The target, a DUF6483 family protein from Clostridiaceae: MLTDDFIIEQSMMIIRFLKTALISPGGGFIEEVEDIPFQSPQLEIKKELESLMKQKEYCQAEDLLYEQLEQEESDDNLCLGLWFYNRLLGEDEKTMEEHNFGKDEILAGLKELESKKIDF

The starting binder, a nanobody of 125 residues: QVQLVESGGGSVQAGGSLRLSCAASGKLSSFQGVGWFRQAPGKEREGVAALNTKDGSTYYADSVKGRFTVSLDNAKNTVYLQMNSLKPEDTALYYCAAGRGHRSDFLNPNTYTYWGQGTQVTVSA

Structure prediction before any mutation:
Amino acid sequence: MLTDDFIIEQSMMIIRFLKTALISPGGGFIEEVEDIPFQSPQLEIKKELESLMKQKEYCQAEDLLYEQLEQEESDDNLCLGLWFYNRLLGEDEKTMEEHNFGKDEILAGLKELESKKIDF
Amino acid sequence: QVQLVESGGGSVQAGGSLRLSCAASGKLSSFQGVGWFRQAPGKEREGVAALNTKDGSTYYADSVKGRFTVSLDNAKNTVYLQMNSLKPEDTALYYCAAGRGHRSDFLNPNTYTYWGQGTQVTVSA
């Protein structure tokens, strides 16, 4: 069973790895995860994810993200995943749990993204 | 978007058996949760049987334990619900659903995103 401190530490470690391992849309390094310069079609998907998260539909948002990753495991789509989980770390934990999404699912999702990048 | 299509519903006498199938347009193994839900007239939708595609764990409502079996055939990209020893109270519209199955609550319909249109099961006394 994972503690909140362990979940946060492991999640941040994976975020740092992905930030350095992924190529930003348009090329170059990712400076700030919050400011990744998404282009179409990832920009439109990001807006949809933001809308779902604002409605507190976290499970549905994660499903949409993985629908994109199933189509193509590009750096652009992995950047979208990185952005998504980084945003969820800043969301209110009680609110997410009330809407069927636990903090441990952030770590699980980040581990899945990491495995996709490491395996090339 | 992923589309789910149920089949195999119908009418059967009490004590009989039916097998429901759910075919998907997207790979079912990419969803952490896949399962079957039902809604009888005047009742809320309830979880019947589900599985975690990552570790193979299965989950059943108490009312169907020992009678129903959920399974996934990855080669055919189809999830099944084998229903044995059917009772009139099993009469309902049965839905297939897929999603990430968040919080390991695989019988909670609120954690599922993609749904079929349903197939009717009617069990006569």

The site was mostly helical and rich in acidic side chains. On the target, it comprised one helical stretch (Cys59, Gln60, Glu62, Asp63, Tyr66, Glu67 and Glu70), another (Glu105, Ala108, Gly109 and Glu112), and the loop residues Asn100 and Phe101. Numbering runs sequentially along each chain and follows no antibody scheme. All structures and binding effects described here were computed, not measured.

Each mutant was built on the best design so far, called the reference, and compared with it. The starting nanobody had no reliable pose on the target, so its contacts were unknown.

The first mutant carried Thr113Tyr, exchanging a small polar side chain in the binder's CDR3 loop for an aromatic one. It was predicted to bind more weakly. Its pose was also uncertain, leaving no contacts to explain the decline.

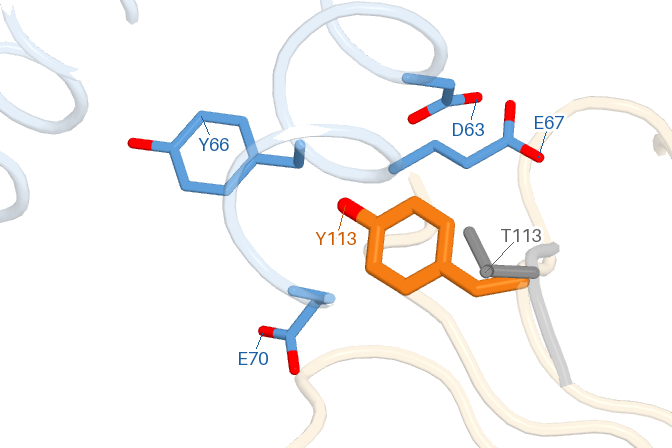
Thr113Tyr near target Asp63, Tyr66, Glu67 and Glu70, with the old binder overlaid on the new pose (old side chain gray, new one orange, target residues blue). These views use one predicted model apiece and draw its polar contacts as dashes; the text follows the consensus of the predictions, so the two can differ.

Arg103Lys, also in CDR3, kept a positive charge but changed the group carrying it. The modelled interface deteriorated. With neither version dependably placed, the cause remained unclear.

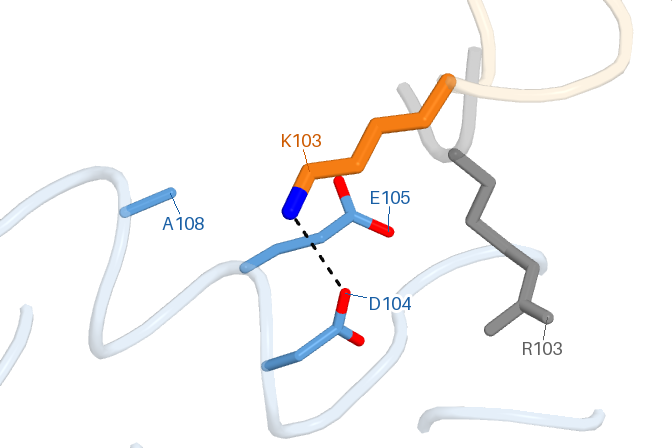
Arg103Lys near target Asp104, Glu105 and Ala108, with the old binder overlaid on the new pose.

Thr111Tyr enlarged another CDR3 threonine whose partners were unknown. Predicted binding weakened, and again no trustworthy pose emerged to show why.

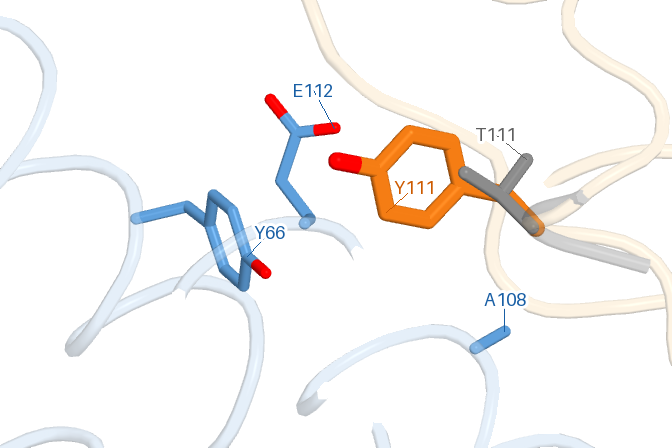
Thr111Tyr near target Tyr66, Ala108 and Glu112, with the old binder overlaid on the new pose.

Gly99Trp put the largest side chain on a CDR3 position that had none. The prediction was essentially unchanged. The pose stayed unresolved, and the starting design remained the reference.

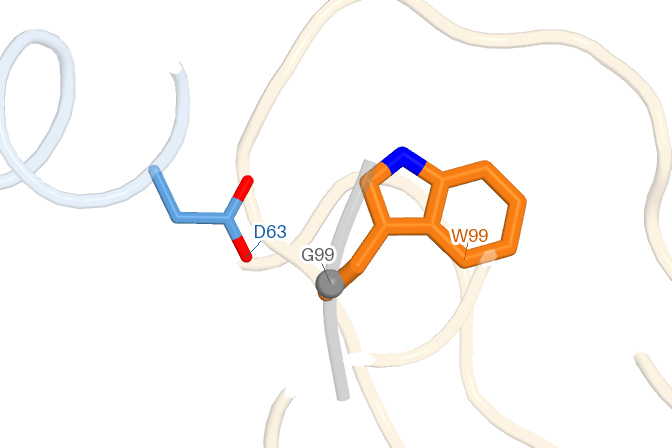
Gly99Trp shown with target Asp63.

Gln32His swapped an amide for an imidazole ring in CDR1, again at a position with no established contacts. The modelled interface improved, and this mutant became the reference. The nanobody now had a credible pose, although His32 itself made no consistent contact with the target. Its effect may have been indirect, perhaps through the shape of the binding loops.

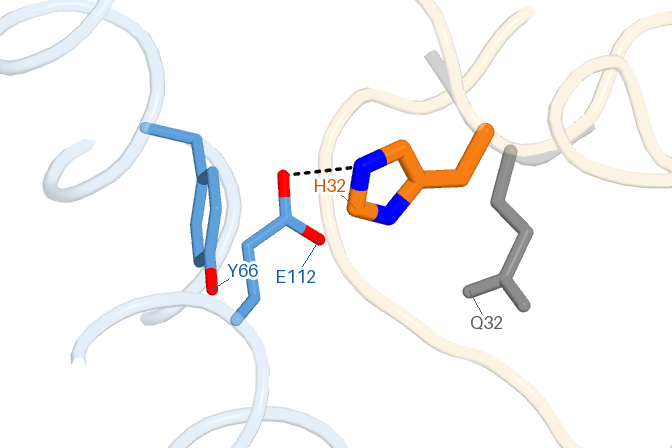
Gln32His shown with target Tyr66 and Glu112.

Thr113Tyr was then tried on this background, where the threonine lay against target Asp63 and hydrogen-bonded to it. The mutant was predicted to bind much more weakly, and its pose became unreliable. Tyrosine also has a hydroxyl, but holds it much farther from the backbone, so it probably could not reproduce the threonine's close fit.

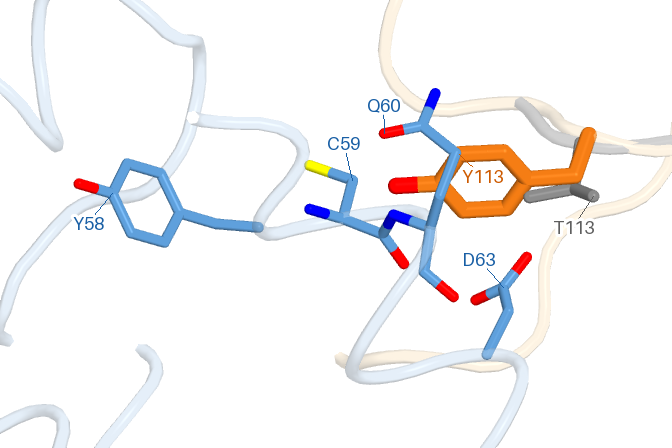
Thr113Tyr near target Tyr58, Cys59, Gln60 and Asp63, with the mutant overlaid on the earlier design's pose.

Gly99Phe replaced a glycine that only grazed target Asp63. Tighter binding was predicted, and the reference became Gln32His/Gly99Phe. Phe99 made no more than glancing contact with Asp63 either, but its neighbours changed partners. Binder Arg103 gained a salt bridge to target Glu62 and packing against Cys59 and Phe101. Meanwhile, binder His102 lost its side-chain and backbone hydrogen bonds to Glu62, and Thr111 eased away from Cys59.

The ring may have reshaped CDR3 in a way that favored the arginine. Tryptophan had made no difference here, but it was tested before His32 was present, so the two rings could not be compared directly.

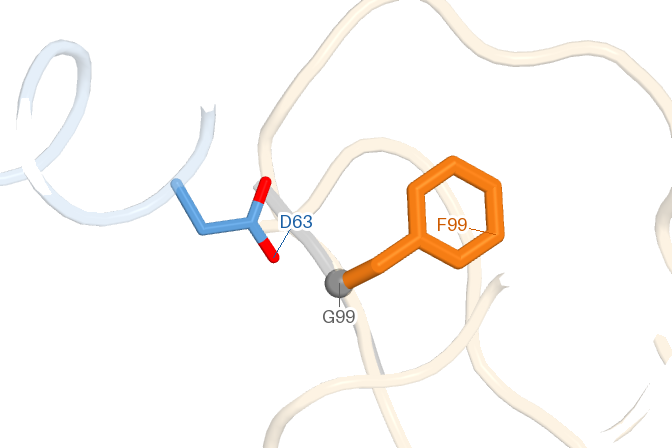
Gly99Phe shown with target Asp63.

Thr111Tyr returned next, with the threonine now just brushing target Cys59 and Asn100. The modelled interface deteriorated. The tyrosine did pack against Asn100, and binder His102 regained its backbone hydrogen bond to Glu62, but Arg103 lost its contact with target Phe101. The added bulk seemed to disturb a neighbouring interaction worth more than the new ones.

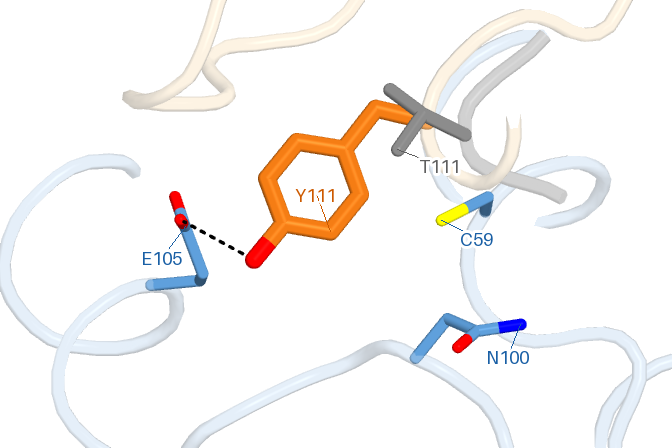
Thr111Tyr shown with target Cys59, Asn100 and Glu105.

Tyr114Arg altered a CDR3 residue that rested on target Asp63 and Glu67 and hydrogen-bonded to the latter. This mutant was predicted to bind more weakly. Despite the acids nearby, Arg114 found no lasting partner. Binder Arg100 also lost its packing on target Tyr66, and His102 lost its hydrogen bond to Glu112 while recovering the backbone bond to Glu62. A complementary charge was apparently no replacement for a well-seated ring.

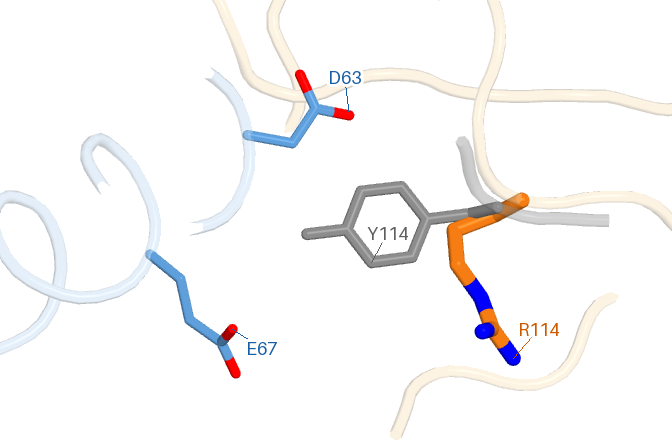
Tyr114Arg shown with target Asp63 and Glu67.

Thr113Tyr was tested again in the Gln32His/Gly99Phe reference, where the threonine nestled against target Cys59, Gln60 and Asp63 and still hydrogen-bonded to Asp63. Predicted binding fell sharply, and the model no longer placed the nanobody with confidence. Tyrosine had now been unfavorable on three backgrounds, consistent with a space too confined for its ring.

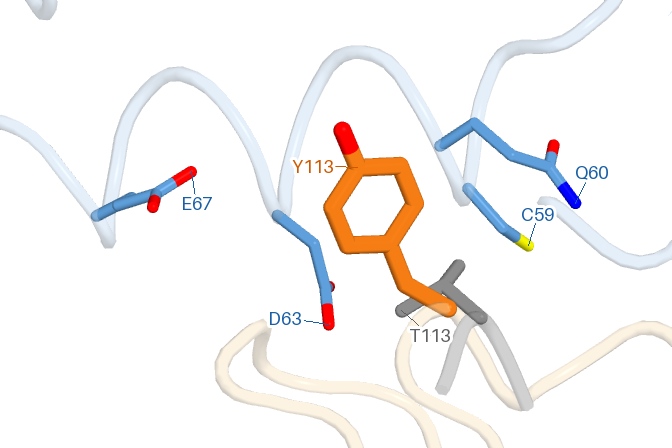
Thr113Tyr shown with target Cys59, Gln60, Asp63 and Glu67.

Gly101Leu added a branched hydrophobic side chain to a CDR3 residue whose backbone hydrogen-bonded to target Asp63. The modelled interface deteriorated badly, and no dependable pose remained. Glycine lets a backbone approach closely and adopt angles that other residues resist, and leucine may have prevented either.

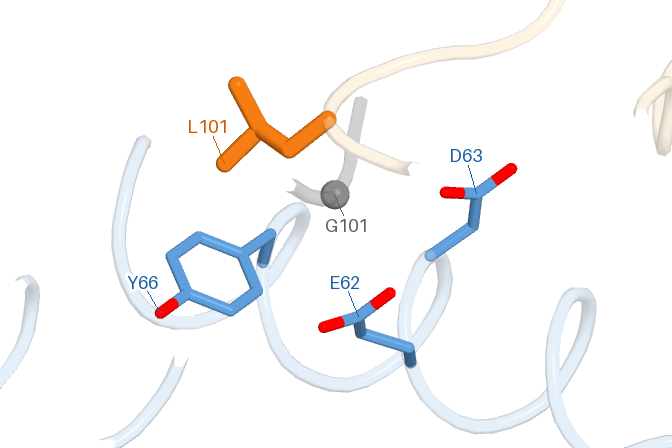
Gly101Leu shown with target Glu62, Asp63 and Tyr66.

His102Met changed the next residue along CDR3, where the histidine packed against target Tyr66 and Glu112 and hydrogen-bonded to Glu112. The mutant was predicted to bind far more tightly, making Gln32His/Gly99Phe/His102Met the reference. Methionine gave up that hydrogen bond but kept both packing partners, added Ala108 and Gly109, and formed a backbone hydrogen bond to Glu62.

The backbone bond had also appeared in less favorable mutants, so packing was the likelier explanation. Alanine and glycine leave room on a helix surface, and a flexible, nonpolar side chain could plausibly settle there beside Tyr66.

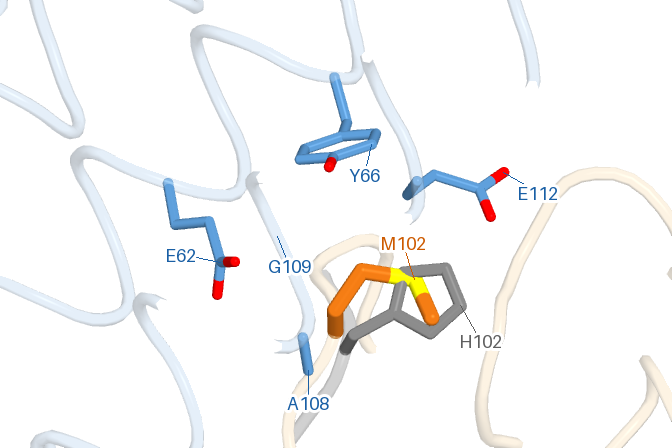
His102Met shown with target Glu62, Tyr66, Ala108, Gly109 and Glu112.

Gly101Asn offered a smaller, polar alternative to the earlier leucine, at a glycine still bonded through its backbone to target Asp63. Much weaker binding was predicted, with no reliable pose. Since polar and hydrophobic replacements fared alike, the position probably depended on glycine's small size or backbone freedom.

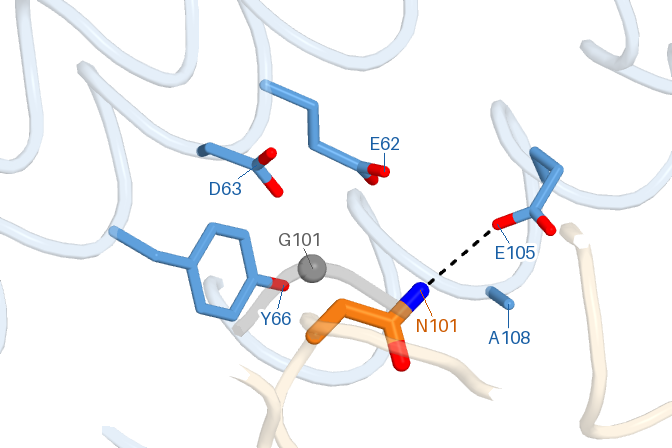
Gly101Asn shown with target Glu62, Asp63, Tyr66, Glu105 and Ala108.

Met102Tyr put a ring in place of the methionine that spanned target Tyr66, Ala108, Gly109 and Glu112. The modelled interface deteriorated severely. Yet the tyrosine kept the backbone bond to Glu62 and most of the packing, losing only Gly109. It even hydrogen-bonded to Glu112, while binder Ser104 gained a backbone bond to target Glu105.

These contacts did not fully explain so large a drop. However, histidine and tyrosine both bonded to Glu112, both missed Gly109, and both fell far short of methionine. That pattern suggested that fit mattered more here than hydrogen bonding.

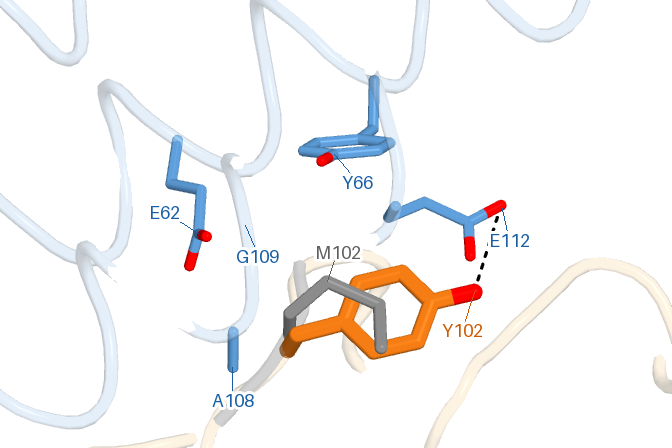
Met102Tyr shown with target Glu62, Tyr66, Ala108, Gly109 and Glu112.

Arg100His shortened a CDR3 side chain that lay along target Asp63, Tyr66 and Glu67 and ended in a salt bridge with Glu70. The mutant was predicted to bind more weakly. Histidine kept the residue's backbone hydrogen bond to Asp63 and its packing on Asp63 and Tyr66, but lost Glu67 and Glu70. It probably lacked the reach and steady positive charge to engage that end of the helix.

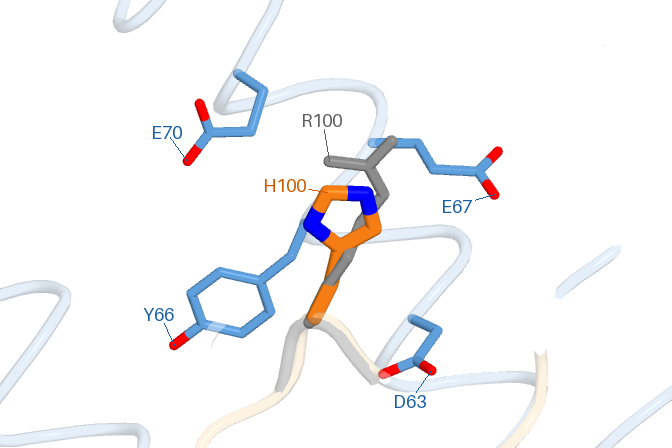
Arg100His shown with target Asp63, Tyr66, Glu67 and Glu70.

The best design overall was Gln32His/Gly99Phe/His102Met. It had a confidently modelled interface and was predicted to bind far more tightly than the starting nanobody.

Its sequence: QVQLVESGGGSVQAGGSLRLSCAASGKLSSFHGVGWFRQAPGKEREGVAALNTKDGSTYYADSVKGRFTVSLDNAKNTVYLQMNSLKPEDTALYYCAAFRGMRSDFLNPNTYTYWGQGTQVTVSA

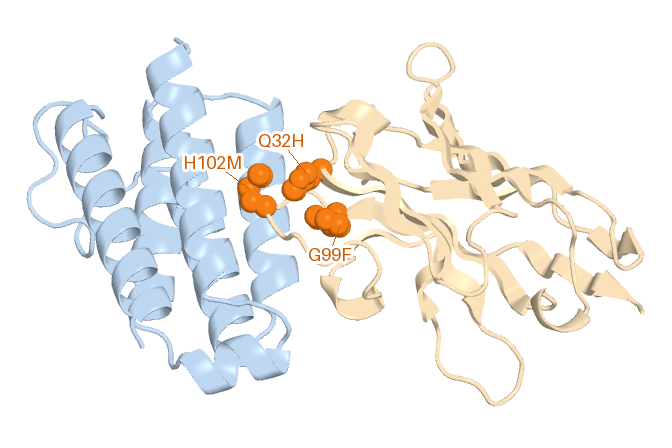
The final complex, with the target in pale blue, the binder in pale orange, and the side chains that differ from the start as orange spheres.

Taken together, the predictions favored a CDR3 organized around target Asp63, which hydrogen-bonded to the backbones of binder Arg100 and Gly101 and to Thr113. They favored glycine at binder position 101, a compact threonine at 113, and a flexible, nonpolar methionine at 102 to cover target Tyr66, Ala108, Gly109 and Glu112.

Long, positive side chains suited binder positions 100 and 103. Arg100 reached target Glu70, while Arg103 formed salt bridges with Glu62 and Asp63, hydrogen-bonded to the Cys59 backbone, and packed on Cys59, Phe101 and Glu105. At the edges, binder Tyr114 rested on Asp63, Ser30 hydrogen-bonded to Glu70, and Asn110 packed on target Asn100, though the last two were never varied. His32 and Phe99 appeared to help indirectly.

The predictions argued against adding a side chain at binder position 101, placing histidine or tyrosine at 102, enlarging 111 or 113 to tyrosine, or shortening Arg100 to histidine. They also disfavored trading Tyr114 for arginine: even on this acidic surface, positive charge seemed useful only where it was positioned to meet a partner.